The binder covered a patch of auxin-binding protein 1 built from strands and their neighbouring loops. Much of this surface was nonpolar, with leucines, prolines, an isoleucine and a tryptophan, but it also offered an arginine, glutamates, glutamines and exposed backbone groups. The binder was a helical miniprotein of 73 residues. All structures and binding effects described here were computed, and none was measured.

Target sequence: MTVLNIASIEKLSLPGLAHQTLAGPRDGLRSVEVWMQTIAPGAQTPRHRHACEEVIVVLRGSGTCEIDGEVLAFGPGSTIILPASVPHQIANTGADELHVIAALGAAPVTVETPAGERIELPWDQHRFSGQVAAG

Starting binder: GKKKKKMSREDQDLKLILTYEISYLMQRIEKYFPGNPKGEKILKKLMKLMEKLENGDDPKKIRKEFKEIKKEI

Structure prediction before any mutation:
């Protein structure tokens, strides 16, 4: 369990967004998670926050991030740096799929609305926790 | 469309959150309870809620409906 191929990690597909937990609590991590996400053209995350720091590296595509109300553009090769508990939102404003990889300074990550209400979505909790066919 | 013009920022966020939560629950039901008549009935209700969200219905009302459906599970 020390080396995994990204292609073997199950994707969670949601409307406009696909998520993989590349590394997280299921791998024995207690202080860091790494996520990969794809976001469709015109799609965006809800505004949210988490008590950990996050760094998002943009591998492909372009868009905007809103960080504590301020909107900043990004493109391929951008690094987005999110302090702990800062409300933020990622939007794909380009014509192509947005591909990002994120490092989060907690395991497990708990995601909240800006008002502090817990959001129980896959990107804050797990890689496919469900019955992915064993095989 | 025909009913909604602009949602408040909070309602837009709620719509996205509900879209993800409903889609995730549908996937779990399909994965863990395939062919189960109760599961199929719940899936039909959830698909209808997704349609309402996509049509611009009030997300606060849809959240209430979603909570009632979750009680059936």
């Amino acid at each position: 369990m020390t080396v995994l191929n990204i292609a073997s990690i199950e994707k969670l597909s949601l409307p406009g967004l696909a998520h993989q937990t590349l590394a997280g609590p299921r791998d024995g991590l207690r202080s860091v998670e790494v996520w990969m996400q794809t976001i469709a053209p015109g799609a965006q995350t809800p505004r949210h926050r988490h008590a950990c720091e996050e760094v998002i590296v943009v591998l492909r595509g372009s868009g905007t991030c809103e960080i504590d109300g301020e909107v900043l553009a990004f493109g391929p090769g951008s690094t987005i740096i999110l302090p702990a508990s800062v409300p933020h939102q990622i939007a794909n404003t380009g014509a192509d799929e947005l591909h990002v990889i994120a490092a989060l300074g907690a395991a497990p990550v708990t995601v909240e609305t800006p008002a502090g209400e817990r959001i129980e979505l896959p990107w804050d909790q797990h890689r496919f926790s469900g019955q992915v066919a064993a095989g | 469309g025909k009913k909604k013009k602009k949602m408040s920022r909070e309602d837009q966020d709620l719509k996205l959150i509900l879209t993800y939560e409903i889609s995730y629950l549908m996937q779990r039901i399909e994965k863990y309870f395939p062919g189960n008549p109760k599961g199929e009935k719940i899936l039909k209700k959830l698909m209808k809620l997704m349609e309402k969200l996509e049509n611009g219905d009030d997300p606060k009302k849809i959240r209430k409906e979603f909570k009632e459906i979750k009680k059936e599970i």

The binder met the target through its first helix. At one end, binder R9 formed a salt bridge with target E66 and a hydrogen bond with target Q89, while binder D13 paired with target R47. In the middle, binder L16, I17 and Y20 lay against largely nonpolar surface, and binder T19 and S23 rested on target P15. Farther along came binder Y24 and Q27, the latter hydrogen-bonded to the backbone of target S13. Each design was made from, and compared with, the best one so far, called the baseline.

The first design combined the swaps Y20I/Y24F/K31H. Binder Y20 had touched target L14, L17 and W123 and hydrogen-bonded to the backbone of target Q44. Binder Y24 had lain against target L12 and P122 with a hydrogen bond to target H126, and binder K31 had no lasting contact. Under these swaps, predicted affinity moved downward. The binder shifted, leaving I20 on target L14 and P122, and F24 on target P122 alone. Lost packing and hydrogen bonds may have contributed, but no single swap could be blamed.

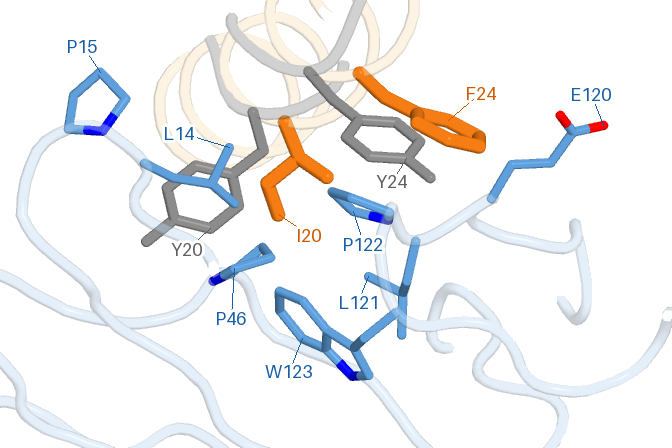
Binder swaps Y20I/Y24F near target L14, P122 and W123, with old side chains in gray, new ones in orange and target residues in blue. Only one of the repeated predictions is pictured each time, with dashes for its possible hydrogen bonds; the description keeps to bonds found in a majority of the models.

Y20Q changed only the tyrosine that lay against target L14, L17 and W123. The prediction made it a likely wash, and it was not kept. Of the tyrosine's partners, glutamine retained just target L14, while binder D13 gained contact with target P46. The aromatic ring apparently contributed less than its contacts implied.

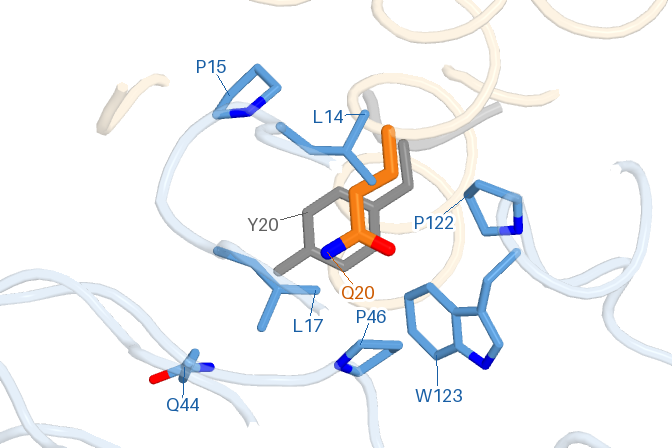
Binder swap Y20Q among target L14, L17, Q44 and W123.

I17L replaced the binder isoleucine resting on target P46 and I119 with its isomer. Modelling suggested much poorer binding. Leucine reached the same partners, but the binder shifted: its Y20 left target W123, and its I73 met target V132. Isoleucine branches at the beta carbon and leucine one carbon farther out, so this site may have depended on shape as well as hydrophobicity.

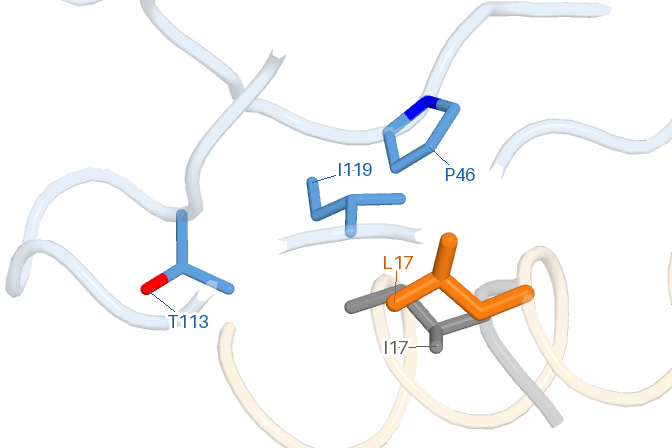
Binder swap I17L beside target P46, T113 and I119.

L16E/Y24Q/K31E altered binder L16, which had lain across target Q44, T45 and P46, along with Y24, the partner of target L12, P122 and H126, and the unengaged K31. Computed affinity fell steeply. The binder could not be placed reliably, so there were no new contacts to read. Burying a glutamate where leucine had packed would cost hydration, a plausible cause that this design did not isolate.

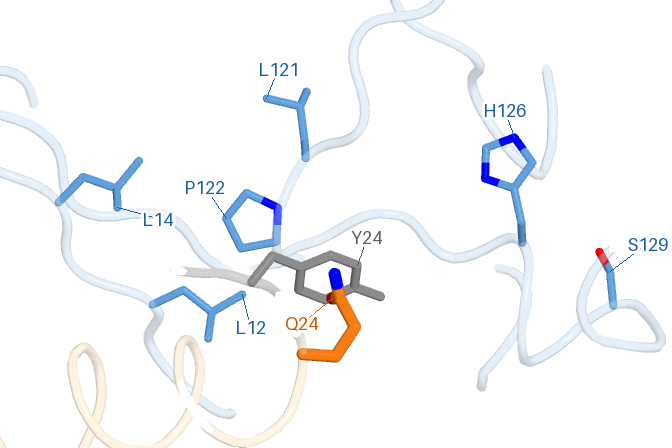
Binder swap Y24Q near target L12, P122 and H126.

L16I exchanged that same leucine, on target Q44, T45 and P46, for isoleucine. It was predicted to be a large improvement and became the baseline. Binder I16 kept target Q44 and P46 but gave up T45, and binder D13 now also touched target P46. The beta-branched side chain may have seated the helix better against this loop, although the small change in contacts hardly explained so large a gain.

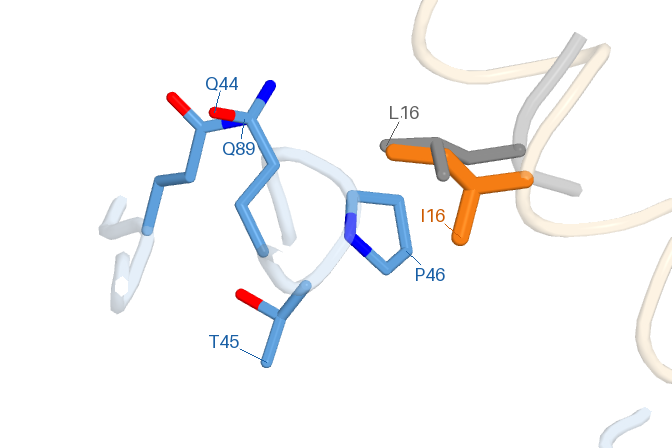
Binder swap L16I beside target Q44, T45 and P46.

Y20H came next. In the baseline carrying I16, binder Y20 touched target L14, L17 and P122. The calculation suggested essentially unchanged binding, and tyrosine stayed. Histidine kept target L14 and L17 and hydrogen-bonded to the backbone of target P15, perhaps trading a little packing for a polar contact of similar worth.

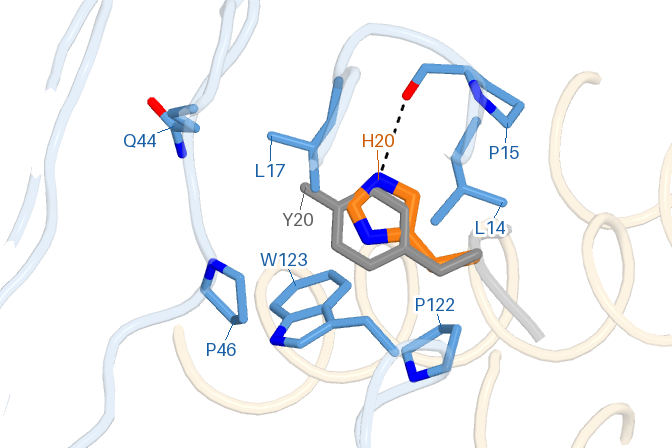
Binder swap Y20H among target L14, P15, L17 and P122.

E10D/Y20A/E21D shortened three binder side chains. In the baseline, E10 formed a salt bridge with target R47, Y20 lay on target L14, L17 and P122, and E21 grazed target E120 and P122. Under these swaps, predicted affinity dropped sharply. Binder D10 kept the salt bridge, A20 only brushed target L14 and P122, and D21 remained marginal. Removing the ring reduced packing, and aspartate favors helices less than glutamate does, but this design alone could not separate those effects.

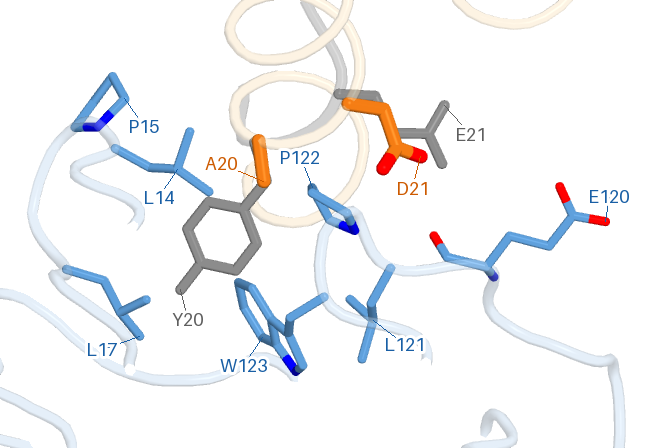
Binder swaps Y20A/E21D near target L14, E120 and P122.

K3L changed a lysine in the binder's opening loop that had no persistent contact with the target. It was likely neutral for modelled binding and was set aside. Leucine found no partner either, as expected of a position away from the interface.

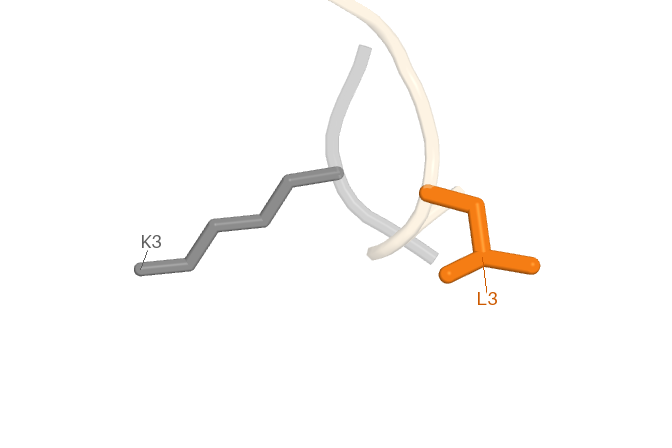
Binder swap K3L, with the old binder laid onto the new pose and no target residue near enough to draw.

Q12M/I17L/Y20E involved binder Q12, which had skimmed target Q44, I17, which had rested on target P46 and I119, and Y20, which had covered target L14, L17 and P122. The prediction pointed to far poorer binding, and no dependable bound arrangement emerged. I17L had already been costly alone, and a carboxylate beside the target's leucines may have added to the penalty.

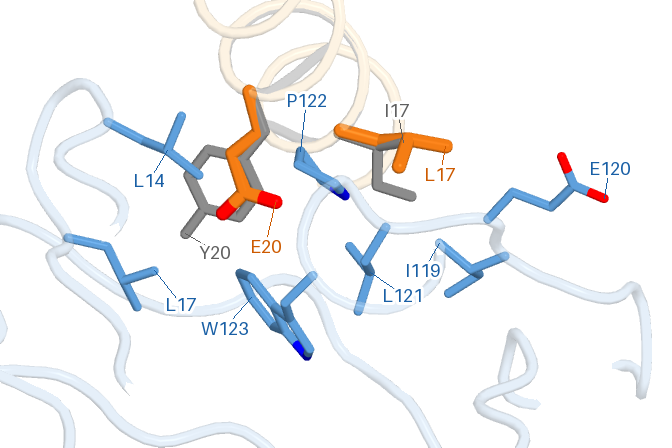
Binder swaps Y20E/I17L, laid onto the baseline pose near target L14, L17, I119 and P122.

I16M put a longer, unbranched side chain where binder I16 met target Q44 and P46. Modelled affinity moved downward. Methionine kept both partners, but binder D13 lost its contact with target P46 and its hydrogen bond to the backbone of target R47, and binder Y20 left target L17. New contacts from binder I17, Y20 and Y24 to target T113, P46 and E120, respectively, did not compensate. A compact side chain here probably helped its neighbours stay seated.

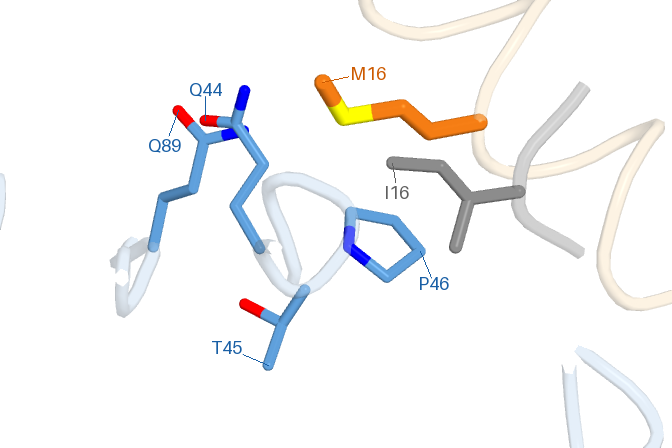
Binder swap I16M beside target Q44, P46 and Q89.

E10Y/D13I/T19E replaced both binder acids paired with target R47, along with the threonine on target P15. Binder D13 had also touched target P46 and bonded to the R47 backbone. This was likely a major setback for predicted binding, and the binder's position became uncertain. Losing the arginine's charge partners was a reasonable explanation, though a new charge against target P15 could also have mattered.

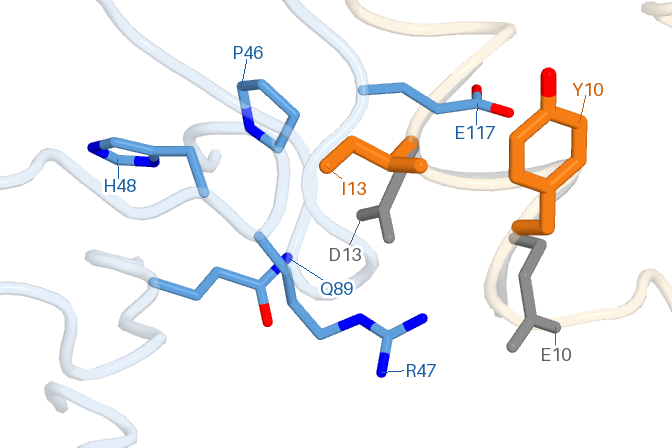
Binder swaps D13I/E10Y, laid onto the baseline pose near target P46, R47 and E117.

D13W/I17L/M50V changed the binder aspartate on target P46 and R47, the isoleucine on target P46 and I119, and a second-helix methionine that just reached target P15. Modelling suggested much weaker binding and gave no trustworthy placement. Tryptophan is bulky and cannot replace a salt bridge, but with I17L also present, its share of the loss was unknown.

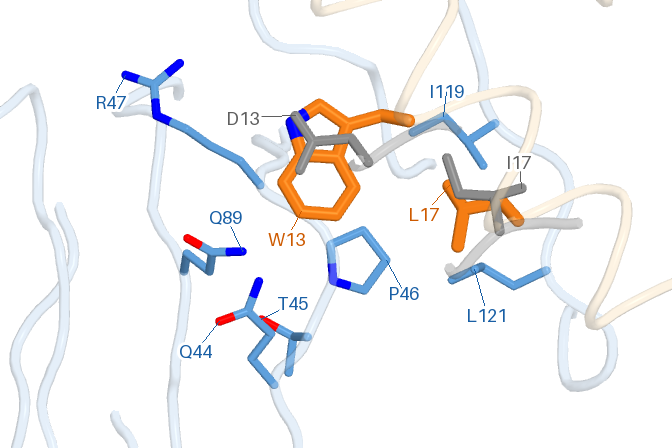
Binder swaps D13W/I17L near target P46, R47 and I119.

Y20A, now alone, removed the binder ring from target L14, L17 and P122. Predicted affinity hardly moved, and the baseline stood. Alanine made only glancing contact with target L14 and P122, while binder I16 picked up target T45. The ring therefore seemed dispensable, and the earlier loss under E10D/Y20A/E21D more likely came from one or both aspartates, or from the combination.

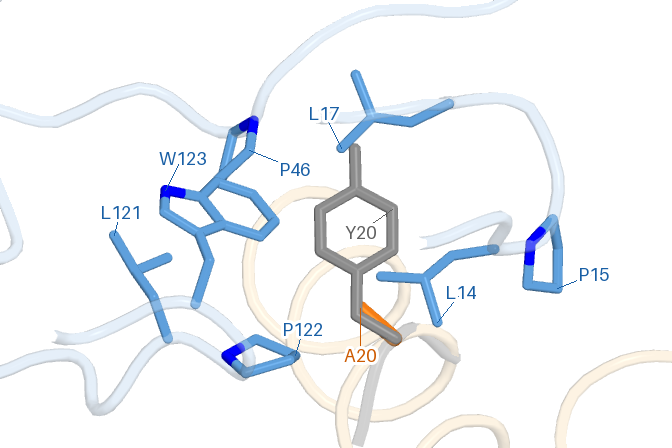
Binder swap Y20A among target L14, L17, P122 and W123.

R28E reversed the charge of a binder residue with no regular target partner. By computation it was likely a wash, and it was not carried forward. Binder E28 reached target F128, binder Y32 met target F128 and S129, and binder Y24 hydrogen-bonded to the backbone of target Q125, while binder Y20 left target P122. The added contacts lay near the end of the target chain, where flexibility may have limited their value.

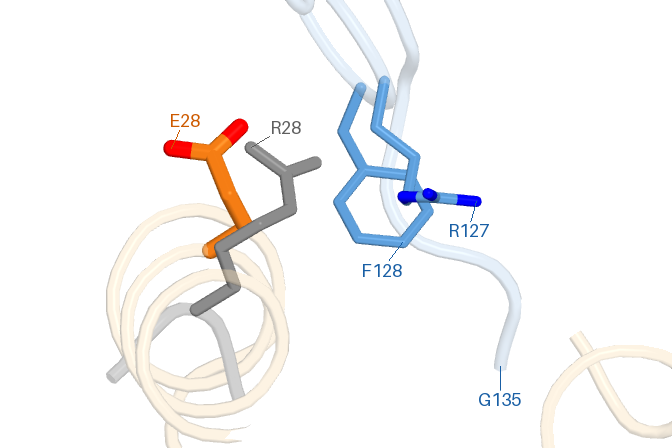
Binder swap R28E near target R127 and F128.

K6P/E21Q/Y24F changed a binder loop lysine with no stable contact, the glutamate that grazed target E120 and P122, and the tyrosine that in this baseline touched target L12, P122 and Q125. The calculation suggested better binding, and all three swaps joined I16 in the baseline. Binder Q21 hydrogen-bonded to the backbone of target E120, F24 kept target L12 and P122, and P6 stayed off the interface. Turning an acid into an amide beside a target glutamate could have eased repulsion while supplying a hydrogen-bond donor, but none of these swaps was tested alone.

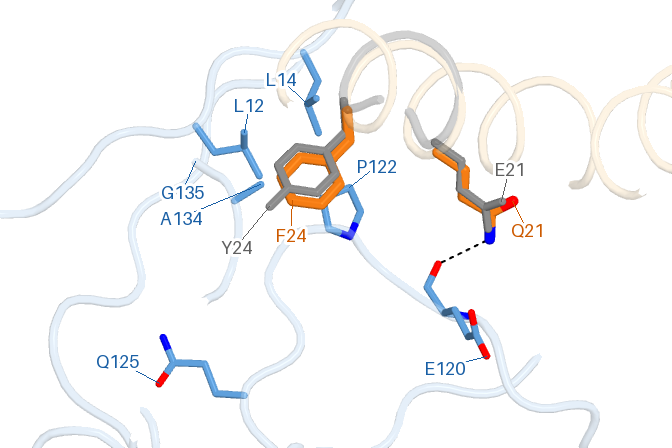
Binder swaps Y24F/E21Q near target L12, E120 and P122.

D13T/I16L/Y20E altered binder D13 on target P46 and R47, I16 on target Q44 and P46, and Y20, which now touched target L14, L17, P122 and W123. Under these swaps, expected affinity moved far downward, and no convincing complex was obtained. The design removed a salt-bridging acid, undid the favorable L16I and put a charge by nonpolar surface, any of which could have contributed.

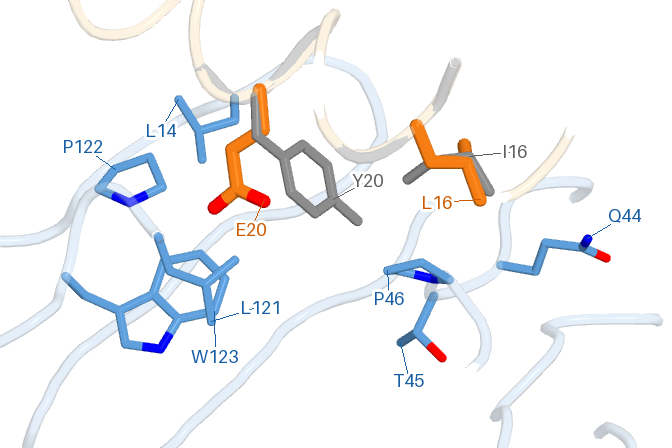
Binder swaps Y20E/I16L, laid onto the baseline pose near target L14, Q44, P46 and W123.

The best design overall carried K6P/L16I/E21Q/Y24F. It was predicted to bind far better than the starting binder, and its interface was modelled with confidence.

Final binder: GKKKKPMSREDQDLKIILTYQISFLMQRIEKYFPGNPKGEKILKKLMKLMEKLENGDDPKKIRKEFKEIKKEI

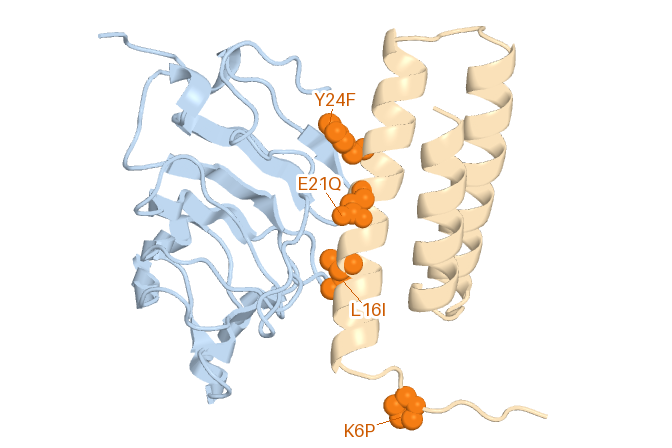
The whole final complex, with the target in pale blue, the binder in pale orange and the side chains that differ from the start as orange spheres.

For this target, the predictions favored a helix fitted closely around target P46. The clearest evidence was for isoleucine at binder positions 16 and 17: leucine was much poorer at either, and methionine was poorer at 16. They also favored keeping binder E10 and D13 as acids facing target R47, although these were only ever changed alongside other residues. Binder R9, T19, S23 and Q27 supplied further contacts whose individual worth was not tested.

Farther along the helix, the favored design placed a neutral hydrogen-bond donor at binder position 21, by the backbone of target E120, and an aromatic ring at 24, on target L12 and P122. Binder position 20 was permissive, accepting glutamine, histidine or alanine, and single swaps at 3 and 28 gained nothing. Every design that put glutamate at binder position 16, 19 or 20 fared far worse, always with other swaps present. With that caution, the predictions favored keeping negative charge off the nonpolar middle of the interface, preserving it beside target R47, and choosing hydrophobic side chains by their shape.